Q: What surface of the target does the binder cover?

A: A patch of helices and adjoining loops on a HigA family antidote, an addiction module protein from Alphaproteobacteria. The binder is a nanobody. Every structure and every gain, loss or tie described here is computed, not measured.

Q: The target sequence is: MSDVAKLLKVSRQTLHAILREEAPVTPAMALRLGKLCGNGPDLWVNLQARYDLARLATELEDELATIPTLNAA

The starting nanobody, numbered sequentially along its chain, is: EVQLVESGGGQVETGGSLRLSCQASGSTDDIHLMAWFRQRPGKEREFVATILIISGLTTYGSSVKGRFTISRDNAKSTVYLQMNSLKPEDTAVYYCYALTVDKISWGQGTQVTVSS

Co-folded model of the target and the binder:
Amino acid sequence: MSDVAKLLKVSRQTLHAILREEAPVTPAMALRLGKLCGNGPDLWVNLQARYDLARLATELEDELATIPTLNAA
Amino acid sequence: EVQLVESGGGQVETGGSLRLSCQASGSTDDIHLMAWFRQRPGKEREFVATILIISGLTTYGSSVKGRFTISRDNAKSTVYLQMNSLKPEDTAVYYCYALTVDKISWGQGTQVTVSS
């Protein structure tokens, strides 16, 4: 049996959401996916970081506009 | 339901380059991740490179980082592995795989031989 969702003990909807970047990837899930796929946890941790940054960049847009970049000439 | 065919293998001298291709067919819209693994003589299959199809995010095995580049052409459901600065220890059968929510599918492999 090679049903990925069953091997990870998550719903197919949850796995699909993670793979489409529509749901967070916990550190525990990153480890599970890394083991299953054989490619280690780093890809999955980086996917979570991209998800969070994309969401927060939108939510914090007005706040970030008020923060200067230091050492800009 | 997803079929993978590797191509581009062959013999090359140390320091040379090759580009591998992996063509996916069948239910290709279900593919979320594609990857390359290799099996060196007498060794277990080992991770080489992976790419997430939607985001384009990549990771590499430590022995190939900086020398190999994985890329994709989503319109053709194809991924590539550009292999530069090849060494004799890169000699292996290179396998493509694809991840869907249901399973991992493997290609049959393509031989790369790097001569000294």

Give me a call on L52Q, T58I, Y97E and D102I in the nanobody: keep, cut, or indifferent?

A: Cut; predicted binding worsens sharply, and no reliable pose emerges. In CDR2, L52 lies against target L43, W44 and L47, a greasy patch that probably suits glutamine poorly, while T58 only grazes it. In CDR3, Y97 hydrogen-bonds to the backbone of target C37, and D102 forms a salt bridge with target R12. No single mutation can be blamed.

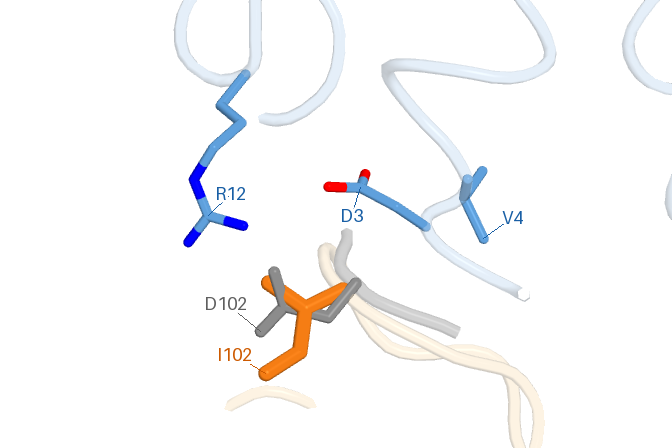
D102I laid onto the earlier pose near target D3, V4 and R12, with the old side chain gray, the new one orange and target residues blue. Only one of the repeated predictions is pictured each time, with dashes for its possible hydrogen bonds; the discussion ignores those that don't recur across predictions.

Q: Does the L33V, L57E variant hold on to the target more tightly?

A: Seemingly not; its predicted grip loosens, and its placement is uncertain. L33 in CDR1 rests on target W44, and L57 in CDR2 on target N46, L47 and R50. Shortening one leucine and charging the other may weaken that packing.

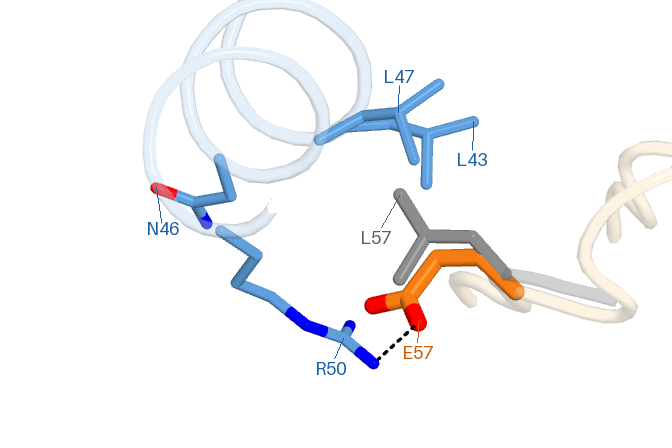
L57E with target L43, N46, L47 and R50.

Q: Should T58F with I104P be considered a gain-of-binding variant?

A: No, it is predicted to lose heavily, with no dependable pose. Both original residues only brush the target, so contacts explain little. Proline may distort CDR3.

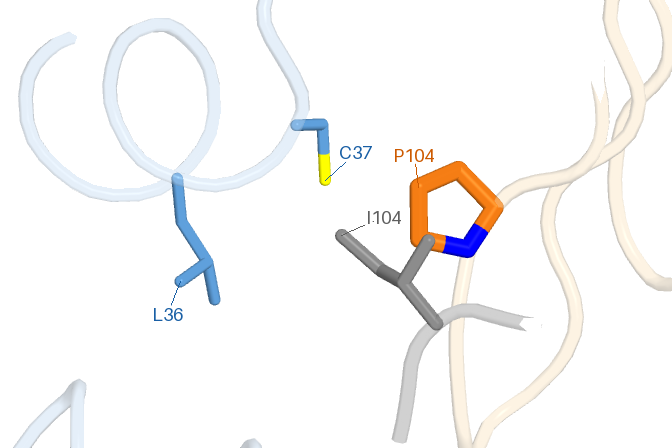
I104P with target L36 and C37.

Q: Keep or cut L52E with D102P?

A: Cut; modelled binding is far worse, without a trustworthy pose. Glutamate would put a charge against the target's hydrophobic L43, W44 and L47. Proline removes the salt bridge to target R12, but the two effects aren't separated.

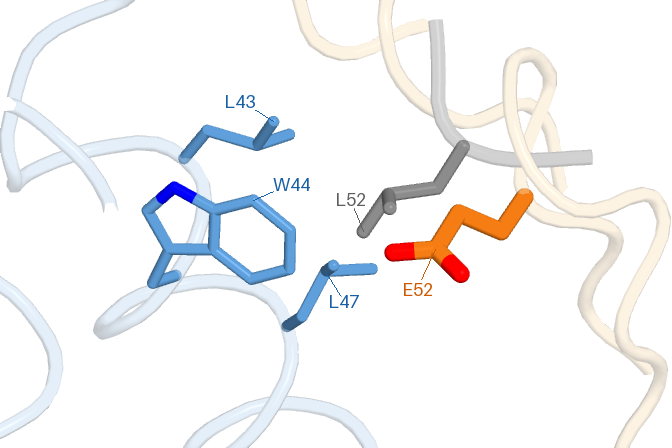
L52E with target L43, W44 and L47.

Q: Does H32Y, T50S, I53L, I104V hold on more tightly?

A: Seemingly yes; predicted binding improves, making this the best design so far. In CDR1, H32 touches only target L19, whereas the longer Y32 packs against target H16, L19 and R20 and hydrogen-bonds to H16 and R20. In CDR2, S50 trades threonine's packing on target N39 and L43 for a hydrogen bond to N39. L53 and V104 make no lasting contact. The new bonds plausibly help, though credit belongs to the set, and all four carry forward.

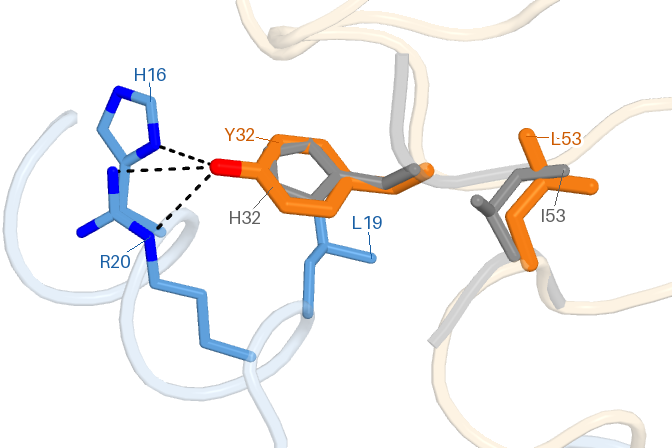
H32Y and I53L with target H16, L19 and R20.

Q: On that background, is Y32M, S50N, L99F, K103F a gain-of-binding variant?

A: No, it loses predicted binding. M32 retains only target L19, giving up tyrosine's hydrogen bonds. N50 still bonds to target N39, F99 in CDR3 keeps leucine's contacts with target V4 and C37, and F103 picks up target M1. Elsewhere, binder L52 slips off target L43 and W44. The losses at 32 and 52 may outweigh the gains.

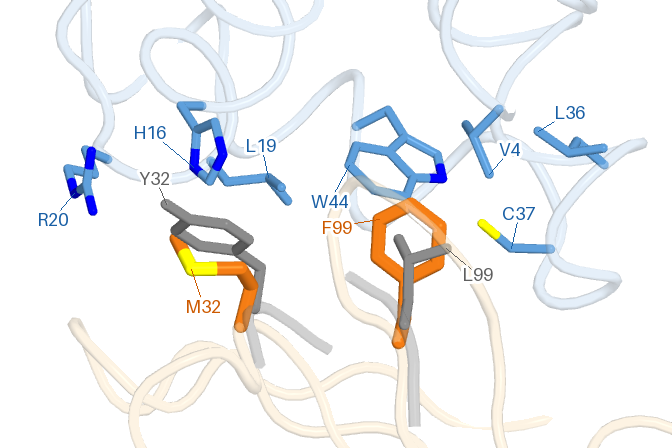
Y32M and L99F with target V4, H16, L19, R20, L36, C37 and W44.

Q: Your call on L33A, S50T, I54P and K103S?

A: Cut; predicted binding falls steeply, with no convincing pose. The mutations put at risk L33's packing, now on target C37, S50's bond to target N39 and I54's contact with target R20. K103 has little contact to lose.

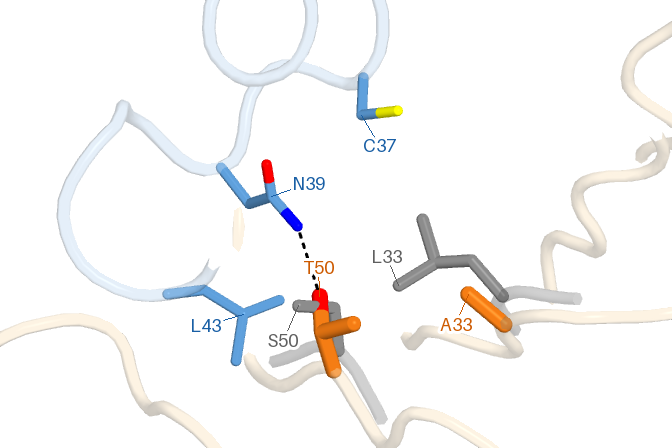
S50T and L33A with target C37, N39 and L43.

Q: Does L33H with I54Y tighten the grip?

A: Seemingly not; its predicted grip stays similar, and neither mutation carries forward. H33 keeps target C37, adds W44 and hydrogen-bonds to N39. Y54 leans on target R20 as isoleucine does. Binder S55 swaps a backbone bond with target E21 for packing on R50. Extra contacts need not bring a gain.

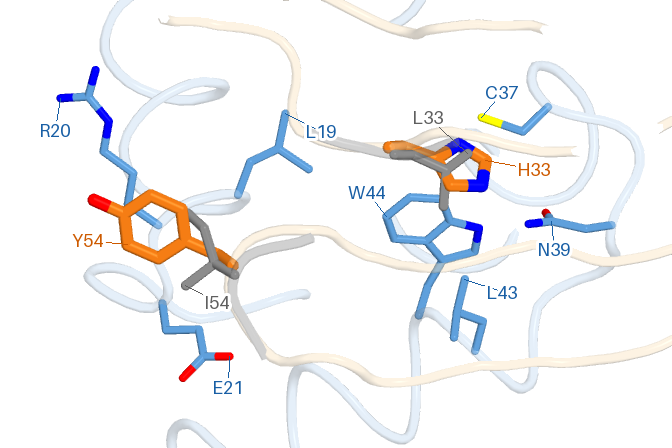
L33H and I54Y with target L19, R20, E21, C37, N39, L43 and W44.

Q: Should Y32F, L33I, S50A, D102P count as a gain?

A: No, the predicted loss is large and the pose unresolved. F32 and A50 lack the hydroxyls that could bond to target H16, R20 and N39. I33 reshapes the side chain touching target C37, and P102 cannot form the salt bridge. Their individual shares are unknown.

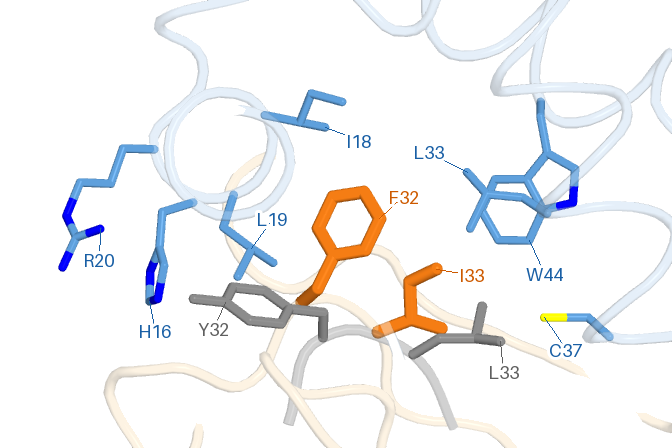
Y32F and L33I with target H16, I18, L19, R20, L33, C37 and W44.

Q: Keep or cut T59S with D102L?

A: Cut; computed binding is much worse, with no settled pose. Serine removes a methyl group from CDR2's T59, which packs against target L43. Leucine replaces the partner of target R12 with a bulky side chain that may fit poorly.

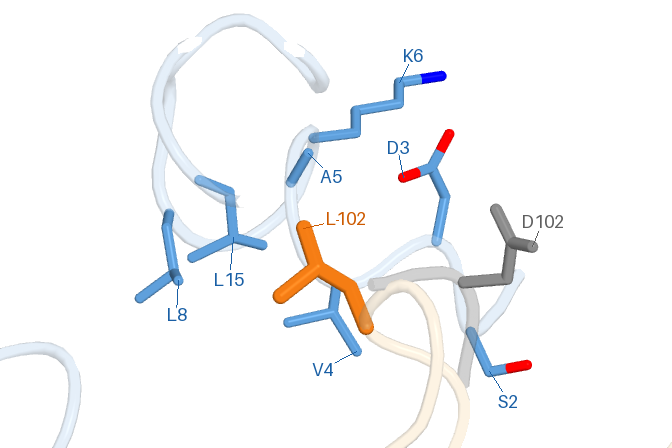
D102L laid onto the earlier pose near target S2, D3, V4, A5, K6, L8 and L15.

Q: Does Y97F with L99F hold on more tightly?

A: Seemingly not; its predicted grip loosens greatly, and no pose is reliable. In the best design so far, Y97 only packs on target C37, while L99 touches V4 and C37. F99 fits in an earlier variant, so the trouble may be F97 or the pairing.

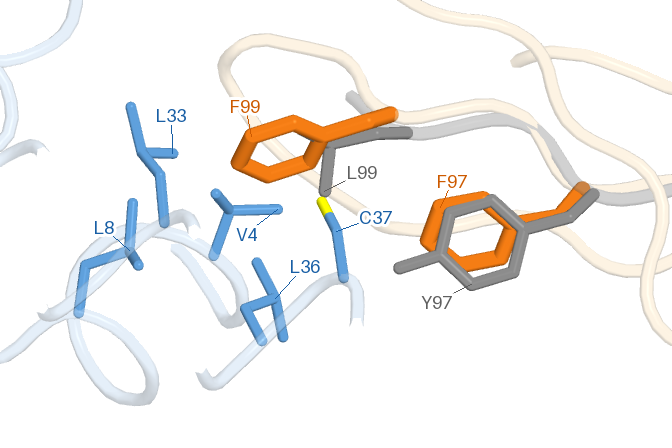
L99F and Y97F with target V4, L8, L33, L36 and C37.

Q: Is T28I, Y32F, K103G, V104I a gain-of-binding variant?

A: No, it loses much of its predicted binding and has no clear pose. T28, K103 and V104 have little or no target contact. Losing Y32's hydroxyl near target H16 and R20 is again a suspect, though glycine might also loosen CDR3.

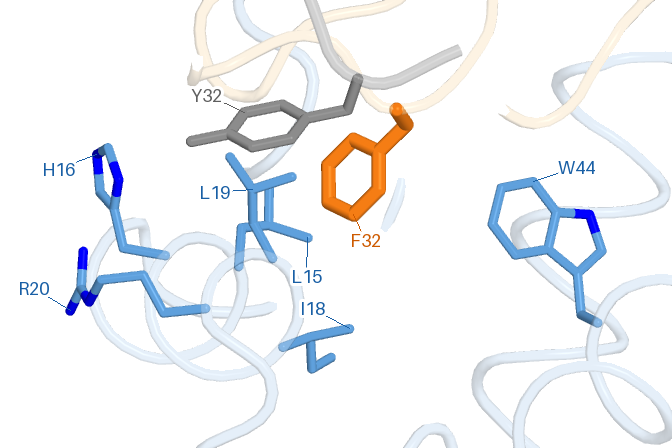
Y32F with target L15, H16, I18, L19, R20 and W44.

Q: And your call on Y97Q alone?

A: Keep; predicted binding improves, giving a new best design so far. Where tyrosine merely packs against target C37, glutamine hydrogen-bonds to its backbone, and binder L99 gains target L19 and W44. The flexible amide probably supplies a well-placed donor, which the earlier glutamate and phenylalanine side chains lack.

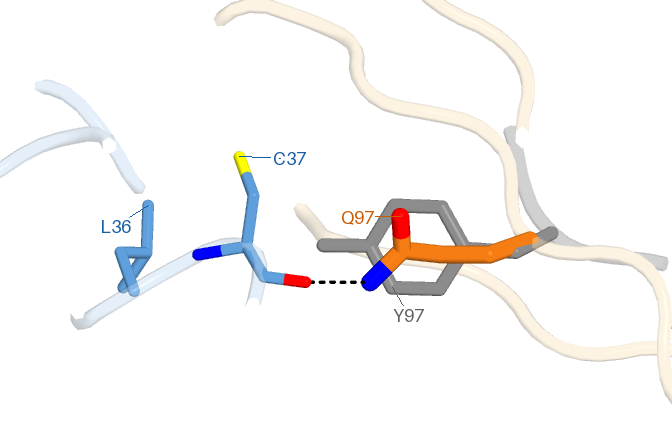
Y97Q with target L36 and C37.

Q: Does S50T, L52A, V101H, D102N then bind more tightly?

A: Seemingly not; its modelled grip is far looser. T50 exchanges the bond to target N39 for packing on L43, and A52 is too short to cover target L43, W44 and L47. In CDR3, H101 bonds to target H16 but loses valine's contact with L15 and its backbone bonds to V4 and A5. N102 replaces the salt bridge with bonds to target D3, V4 and A5. The new polar contacts apparently cannot offset the losses.

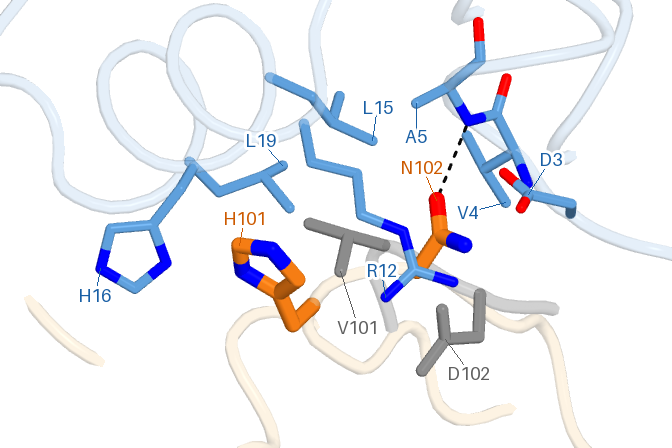
D102N and V101H with target D3, V4, A5, R12, L15, H16 and L19.

Q: Should D30V with D102P be considered a gain-of-binding variant?

A: Yes, it gains predicted binding and becomes the best design so far. In CDR1, D30 grazes target H16, while V30 makes no lasting contact. P102 gives up the salt bridge but packs on target D3 and R12 and keeps the backbone bond to V4. Binder V101 also reaches target R12, although L99 loses C37 and W44. Removing a negative charge beside target D3 may help. The earlier losses with D102P therefore probably reflect its companion mutations or background.

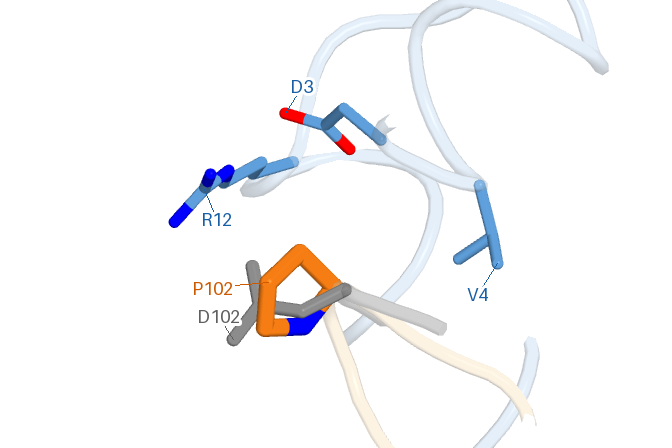
D102P with target D3, V4 and R12.

Q: Keep or cut L52M, S55G, L99P and P102Y?

A: Cut; predicted binding worsens sharply. M52 holds target L43 and W44 but loses L47. G55 trades packing on target R50 for backbone bonds to E21 and R50. P99 touches target C37 instead of L19. Y102 keeps target V4 and R12 but loses D3, and binder V101 leaves R12. Thinner packing is a plausible cause.

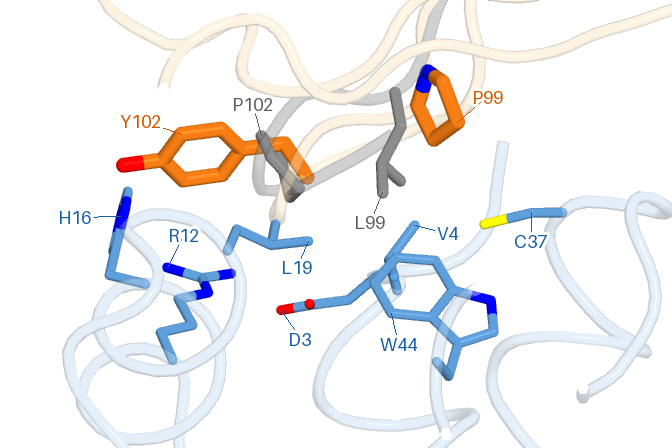
P102Y and L99P with target D3, V4, R12, H16, L19, C37 and W44.

Q: Which design is best overall?

A: The one carrying D30V, H32Y, T50S, I53L, Y97Q, D102P and I104V. It is predicted to bind far better than the start, with moderate confidence in its interface.

Its sequence is: EVQLVESGGGQVETGGSLRLSCQASGSTDVIYLMAWFRQRPGKEREFVASILLISGLTTYGSSVKGRFTISRDNAKSTVYLQMNSLKPEDTAVYYCQALTVPKVSWGQGTQVTVSS

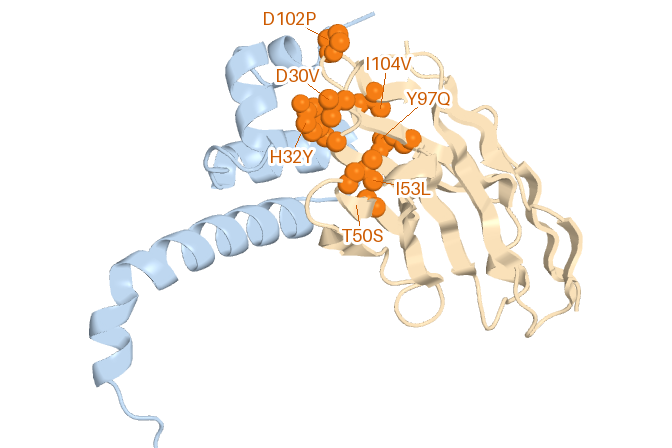
The whole final complex, with the target pale blue, the binder pale orange and side chains that differ from the start as orange spheres.

Q: What does this target want from a binder?

A: The predictions favor a hydrophobic center edged with hydrogen bonds. Binder L33, L52, L57 and T59 together cover target L43, W44 and L47, while L99 and V101 cover target L19 and L15. Framework F37 and F47 rest on the target's G38–N39 loop.

Around these, the predictions favor tyrosine at 32 for target H16 and R20, serine at 50 for N39, and glutamine at 97 for the C37 backbone. Proline at 102 can pack on target D3 and R12, so the salt bridge is dispensable. Only Y97Q is tested alone.

Avoid replacing L52, removing Y32's hydroxyl, or putting small or beta-branched residues at 33. Every variant doing so is predicted to bind worse, though always alongside other mutations.